Mutating a nanobody against a WD40 domain protein

The surface this nanobody covers is a patch of strands and loops with a mix of charged, aromatic and aliphatic side chains. It belongs to the anaphase-promoting complex subunit 4 WD40 domain-containing protein of Emiliania huxleyi, and the sequence shown may be a single domain.

Target: MSSLRAFSPDGQQLAEAAPDGRLQLWDTGSSTLRQELARSSHLALRSTCVAWHGKSAAAALVAVGTDGGAVLLWDAARGELAHELRGHTQAVLDVAFDGADTLYSSGADKQVCCWSVSSGSLVHTFKAGKAAVHRLCLAPDGLHAALGGSAIRL

Starting nanobody: QVQLVESGGGSVQPGGSLRLSCVVSGYTSGIELMGWFRQVPGKGLEWVSGILTGNGRTYYADSVKGRFTISQDNAKNTVYLQMNSLKPEDTAMYYCAARIYIPPLGGFSPYWGKGTQVTVSS

Predicted structure:
């Protein structure tokens, strides 16, 4: 249950993936529900992971992995689905943003997909075991995990 | 569209050498860093070597120090990995990666190549 929550970069909102596949956005200061996002075609899918875009508070994006292999990229400011990212053939295990335009996803299909956030295009895949993609931040001496929230370390 | 294209992979006997190349093509405002990763099927991605393109500082994983050398040709947006004294455990798919600035997208982002296979066996 706790793995289906993510705070916005400024800490003012909490994204929570409900058991029925709805995405709930809560105001943390008032503890009130601000938005509930869903499409009927996605309500049969169980959410498996969620992440906020760490650099784009003004264009707040939330990525939700599903057990069907799709990653749903929501524009929280507009209340709309920005992209439905299809590349995994099994459940999505984890998602993480890296930099201005990159989203990684890992799946039970033993793939890591690299997506362009702006276009919704699959940029690259590479073979992986069960990878925790929230540890992926490209640096000159390797891949590093984000520490203490939304910051990317180099 | 920006692409990273690896080349130079192949099959070689233990003790042999290979030189990998990675060319960045497409429109870009700058490359912050480039590097090499490798992956054996069923195992995690392993960092191999990296270079800061601005000052040329190089970095190596302990498993390859003294055997592999990363270098760059800034005029060609190319990075190389010279691999000497190759061992069977160096067998893997080798991926090039770079952190590249694309102004319309508002910052640096990581980019990955498709990979080139290196096989070390007798």
């Amino acid at each position: 249950m706790s793995s289906l929550r993510a705070f916005s970069p400024d800490g003012q909102q909490l994204a929570e993936a409900a058991p029925d596949g709805r995405l709930q956005l809560w105001d943390t200061g008032s503890s009130t529900l601000r938005q509930e996002l869903a499409r009927s075609s996605h309500l049969a899918l169980r959410s498996t992971c969620v992440a906020w875009h760490g650099k784009s508070a003004a264009a707040a994006l939330v990525a939700v992995g599903t057990d069907g292999g799709a990653v749903l990229l929501w524009d929280a400011a507009r209340g709309e689905l920005a992209h439905e990212l299809r590349g995994h053939t099994q459940a999505v295990l984890d998602v993480a943003f890296d930099g201005a335009d990159t989203l990684y996803s890992s799946g039970a299909d033993k793939q890591v997909c690299c997506w362009s956030v702006s276009s919704g295009s699959l940029v690259h895949t590479f073979k992986a075991g069960k990878a925790a993609v929230h540890r992926l931040c490209l640096a000159p001496d390797g891949l590093h995990a984000a520490l203490g929230g939304s910051a990317i370390r180099l | 569209q920006v692409q990273l294209v690896e080349s130079g992979g192949g099959s070689v006997q233990p003790g042999g050498s290979l030189r990998l190349s990675c060319v960045v093509s497409g429109y870009t405002s700058g490359i912050e860093l480039m590097g090499w990763f490798r992956q054996v099927p069923g195992k995690g991605l392993e960092w191999v070597s990296g270079i800061l393109t601005g000052n040329g500082r190089t970095y190596y994983a302990d498993s390859v120090k003294g055997r592999f050398t990363i270098s760059q040709d800034n005029a060609k947006n190319t990075v190389y990995l010279q691999m000497n004294s190759l061992k069977p455990e160096d067998t893997a798919m080798y991926y090039c990666a770079a952190r590249i600035y694309i102004p319309p997208l508002g910052g640096f982002s990581p980019y990955w190549g498709k990979g080139t296979q290196v096989t070390v066996s007798s």

All structures and changes in binding here are computed, and none has been measured. Numbering runs sequentially along each chain, not by an antibody scheme. Each mutant is built from and compared with the incumbent, the best design so far.

1. What does arginine in place of Leu105, in the binder's CDR3, do? Prediction: Predicted binding is weaker, so the starting design stays. Neither version can be placed reliably on the target, which leaves no contacts to explain the difference.

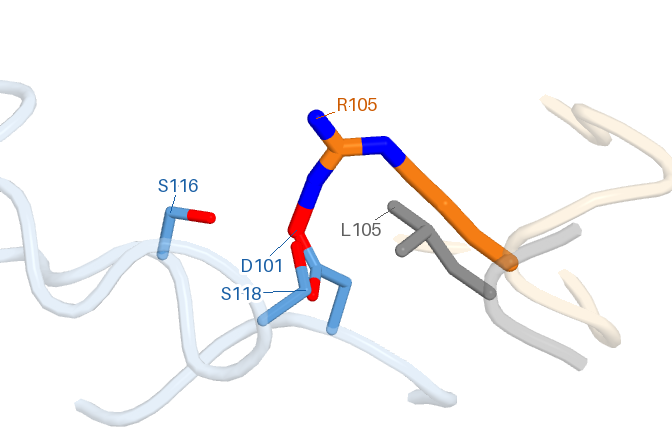
Arginine (orange) in place of the binder's Leu105 (gray), with target residues Asp101, Ser116 and Ser118 in blue. Dashes in these pictures mark polar contacts in a single prediction; the text goes by what most predictions agree on, which may be fewer bonds.

2. How does the binder fare with lysine in place of Gly50, in CDR2? Prediction: Stronger predicted binding makes this mutant the incumbent. The glycine version has no dependable placement, whereas Lys50 forms a salt bridge with the target's Asp141. A long, positive side chain reaching an acidic loop may help the nanobody settle into one orientation.

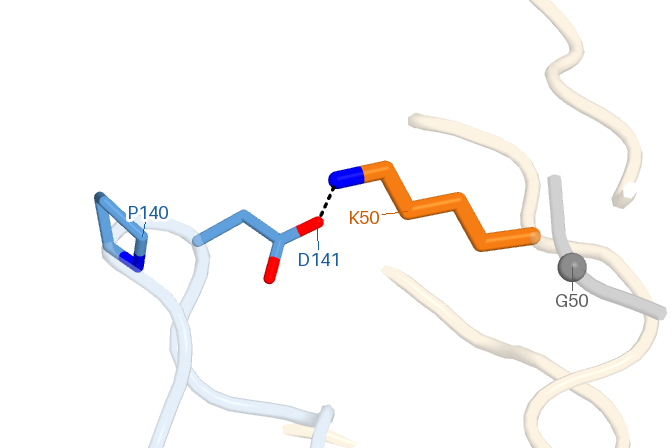
Lysine in place of the binder's Gly50, with target Pro140 and Asp141.

3. What follows from histidine in place of Ile102 together with glycine in place of Pro110, both in CDR3? Prediction: The pair weakens predicted binding and is dropped. Ile102 has no consistent contact, but Pro110 rests against the target's Asp98 and Thr102, and the mutant's position is uncertain. Losing the rigid proline ring could loosen the loop, though either mutation may be responsible.

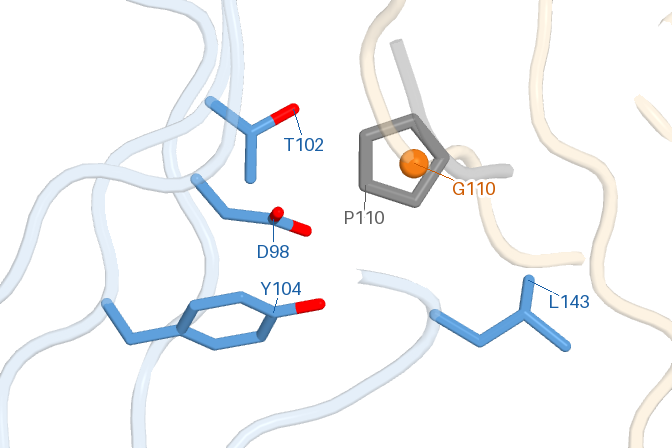
Glycine in place of the binder's Pro110, with target Asp98, Thr102, Tyr104 and Leu143.

4. What happens with lysine in place of Arg99, in CDR3? Prediction: Binding is predicted to be weaker, and arginine stays. Arg99 forms a salt bridge with target Asp98, hydrogen-bonds to the backbone of target Gly142, and lies against that glycine and Leu143. The mutant has no clear binding mode. Lysine keeps the charge, so arginine's reach and flat, hydrogen-bonding tip probably matter.

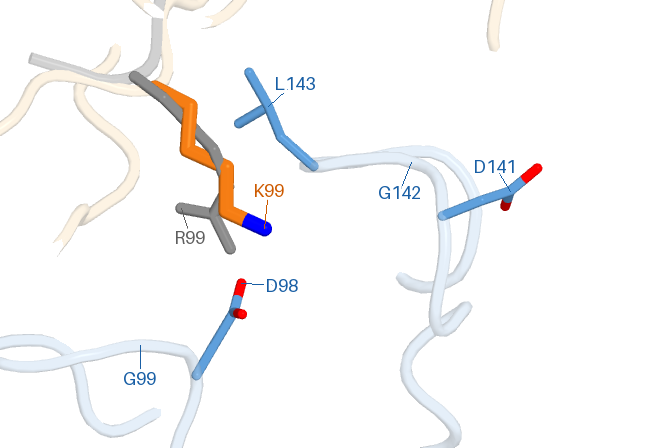
Lysine in place of the binder's Arg99, with target Asp98, Gly142 and Leu143.

5. What is the effect of tyrosine in place of Ile102, in CDR3? Prediction: Predicted binding is stronger, and Tyr102 is carried forward. Where isoleucine has no lasting partner, tyrosine sits against the target's Asp101 and Ser118 and hydrogen-bonds to the serine. A ring with a hydroxyl seems to suit these polar loops, even though the binder's Leu105 loses its own contact with that serine.

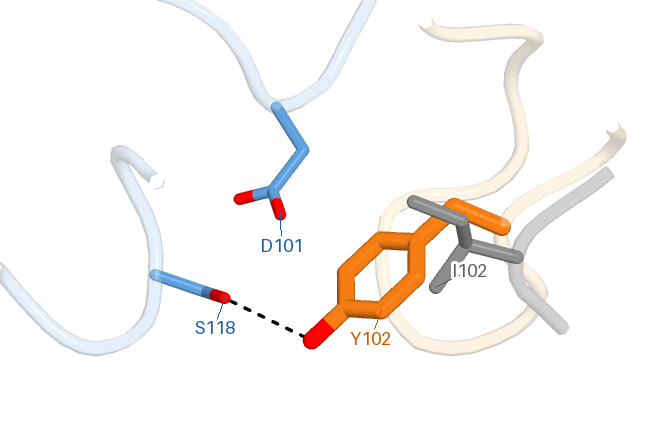
Tyrosine in place of the binder's Ile102, with target Asp101 and Ser118.

6. How does CDR3 respond to arginine in place of Pro110? Prediction: Predicted binding becomes far weaker, so proline remains. Its packing against target Asp98 and Thr102 gives way to an uncertain arrangement. Despite the nearby acid, a compact ring that restrains the backbone appears to serve better than a long, positive side chain.

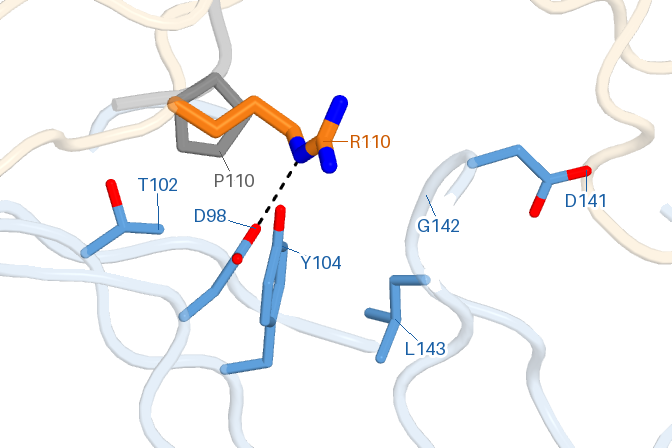
Arginine in place of the binder's Pro110, with target Asp98, Thr102 and Tyr104.

7. What does leucine in place of Tyr102 change in CDR3? Prediction: The mutant has weaker predicted binding and is set aside. Leucine only grazes target Asp101 and loses both the packing and the hydrogen bond with target Ser118. Hydrophobic bulk alone seems insufficient, as the original isoleucine also suggests.

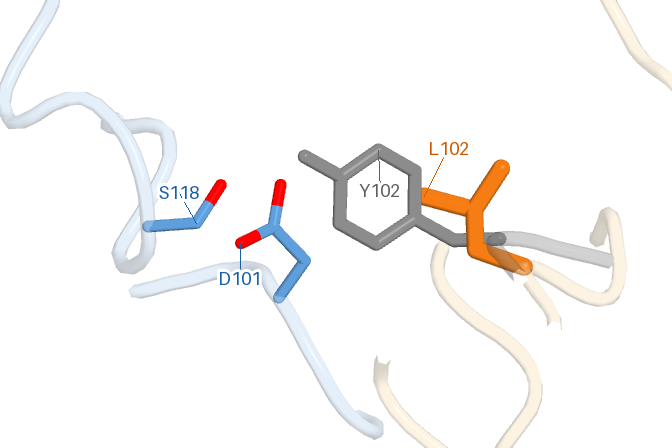
Leucine in place of the binder's Tyr102, with target Asp101 and Ser118.

8. What comes of proline in place of Arg99, in CDR3? Prediction: Much weaker binding is predicted, and the incumbent stands. The mutant finds no reliable position. Proline cannot reproduce arginine's salt bridge to target Asp98 or its hydrogen bond to the target backbone, here at Asp141, and it may also distort the base of the loop.

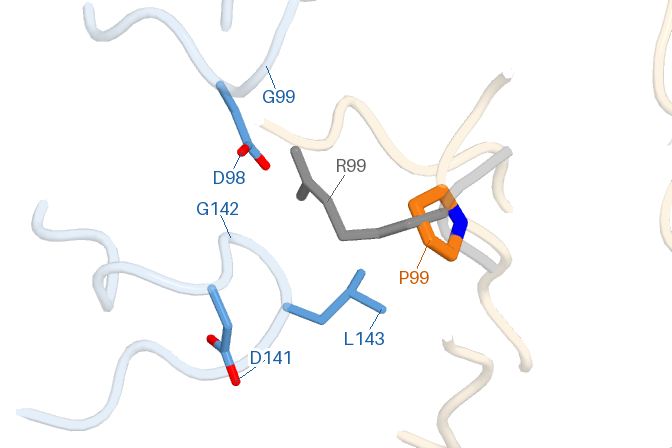
Proline in place of the binder's Arg99, laid onto the earlier design's pose, with target Asp98, Asp141, Gly142 and Leu143.

9. How does methionine in place of Ser109, in CDR3, compare? Prediction: Predicted binding is far weaker, and the mutation is discarded. Ser109 nestles against target Asp101 and hydrogen-bonds to the backbone of target Ala100 and Asp101. The mutant's placement is unresolved, but a long, nonpolar side chain plausibly fits poorly against this polar backbone.

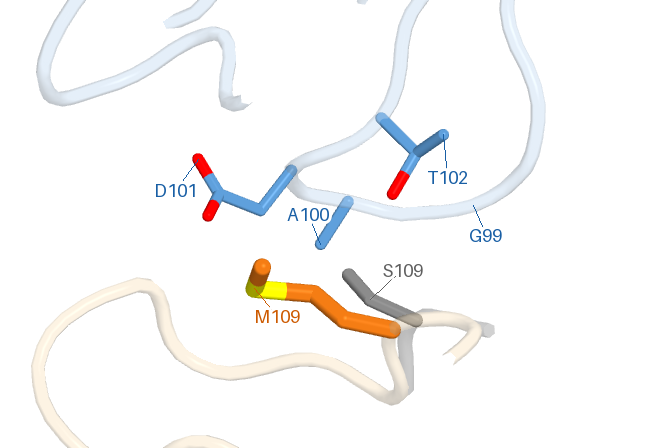
Methionine in place of the binder's Ser109, laid onto the earlier design's pose, with target Ala100, Asp101 and Thr102.

10. And what of glycine in place of Ser109 in the binder? Prediction: Again the computed binding is far weaker, so serine stays. No dependable arrangement replaces serine's contacts with the target loop. Excess bulk cannot explain both mutants, which suggests that this position needs a side chain able to hydrogen-bond.

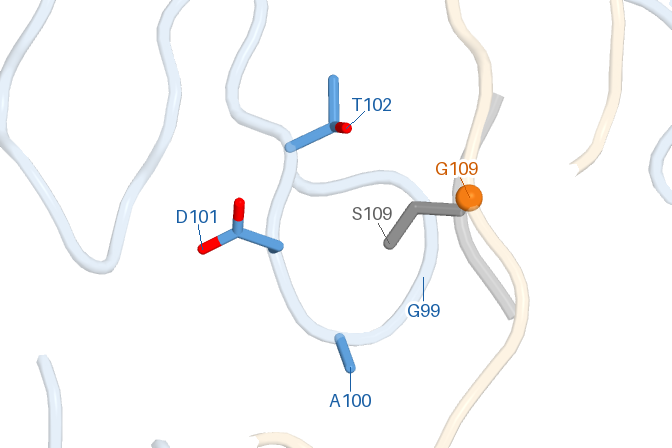
Glycine in place of the binder's Ser109, with target Ala100, Asp101 and Thr102.

11. What results from aspartate in place of Gly107, in CDR3? Prediction: Predicted binding weakens, and glycine is kept. Gly107 just brushes target Ala100, while in the mutant both Asp107 and the binder's Tyr102 pack against it. These added contacts do not explain the loss. One possibility is that negative charge is unwelcome near an already acidic part of the target.

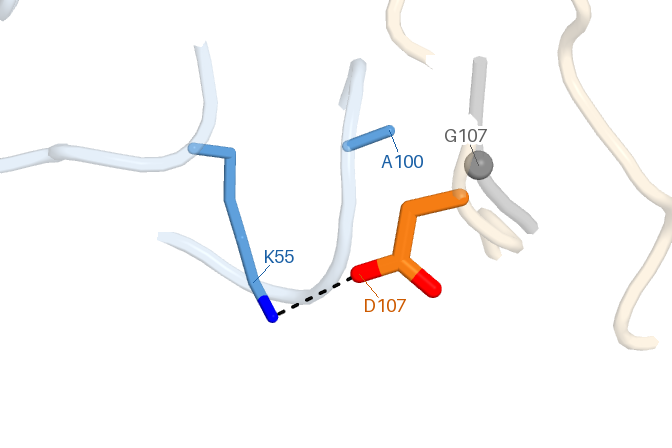
Aspartate in place of the binder's Gly107, with target Lys55 and Ala100.

12. How does the binder do with aspartate in place of Tyr102? Prediction: Its predicted binding is much weaker, leaving the incumbent unchanged. Tyrosine engages target Asp101 and Ser118, whereas the mutant cannot be positioned with confidence. Aspartate removes the ring and may also repel Asp101, which would explain why it costs more than leucine.

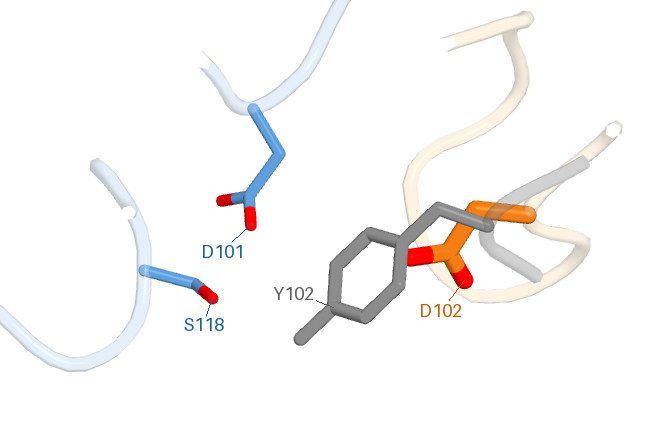
Aspartate in place of the binder's Tyr102, with target Asp101 and Ser118.

13. What do valine in place of Leu33, in CDR1, and arginine in place of Tyr59, in CDR2, do together? Prediction: They strengthen predicted binding, and both join the incumbent. Val33 lies against target Leu143 as leucine does, and neither Tyr59 nor Arg59 touches the target consistently. The contacts do not account for the gain, and neither mutation can be credited alone.

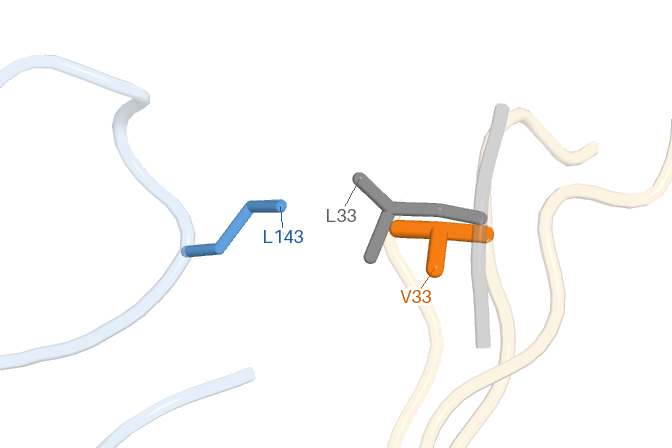
Valine in place of the binder's Leu33, with target Leu143.

14. On this incumbent, what does lysine in place of Arg99 do? Prediction: Binding is predicted to be far weaker, so arginine is retained. Lysine still meets target Leu143 but loses the salt bridge to target Asp98 and the hydrogen bond to the backbone of target Gly142. This supports the inference that geometry matters as well as charge.

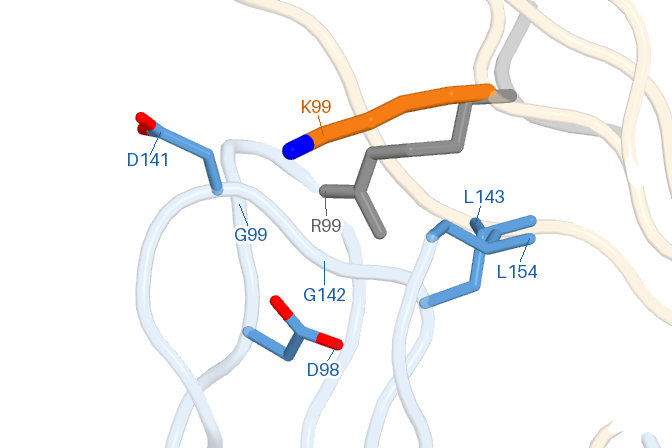
Lysine in place of the binder's Arg99, with target Asp98, Gly142, Leu143 and Leu154.

15. What happens with asparagine in place of Ser109, in CDR3? Prediction: Predicted binding is stronger, and the mutation is kept. Packing against target Asp101 persists, while the hydrogen bonds to the target backbone shift from Ala100 and Asp101 to Asp101 and Thr102. Asn109 also bonds to that threonine's side chain, and the binder's Tyr102 gains contact with target Ala100. The amide probably extends a polar network that methionine and glycine cannot support.

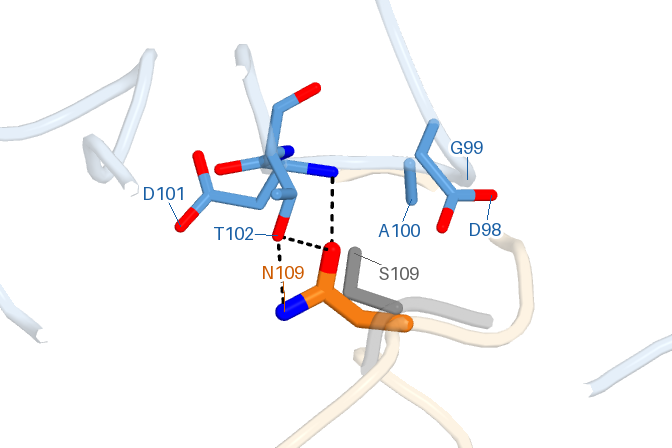
Asparagine in place of the binder's Ser109, with target Ala100, Asp101 and Thr102.

The best design is mutant 15, which carries Val33, Lys50, Arg59, Tyr102 and Asn109. Its predicted binding is far stronger than the starting nanobody's, although its interface is modelled with only moderate confidence.

Final nanobody: QVQLVESGGGSVQPGGSLRLSCVVSGYTSGIEVMGWFRQVPGKGLEWVSKILTGNGRTRYADSVKGRFTISQDNAKNTVYLQMNSLKPEDTAMYYCAARIYYPPLGGFNPYWGKGTQVTVSS

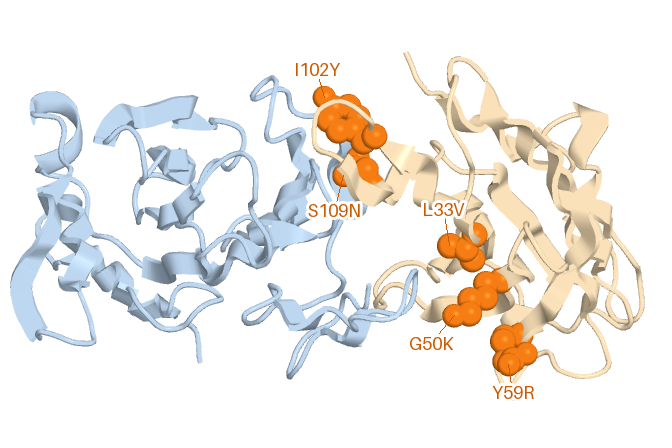
The whole final complex, with the target pale blue, the binder pale orange and side chains that differ from the start as orange spheres.

The predictions favor a CDR3 fitted to the target's stretch from Asp98 to Thr102. On the binder, that means arginine at 99 for the salt bridge, a hydrogen-bonding aromatic at 102, a compact polar side chain at 109 (asparagine is the best tried) and proline at 110. The binder's Leu105 and the backbone of its Phe108 meet the same stretch. Lysine at binder position 50 is favored too, though its salt bridge is not among the final model's contacts, and Val33 and Arg59 are supported only as a pair.

The framework, untested by mutation, supplies the rest of the modelled interface. Its Leu45, Tyr95 and Trp112 gather around target Phe126, while its Gln39, Gly42, Gly44 and Leu45 hydrogen-bond to the target backbone.

In the binder, the predictions disfavor lysine or proline at 99, aliphatic or acidic residues at 102, arginine at 105 or 110, aspartate at 107, and methionine or glycine at 109.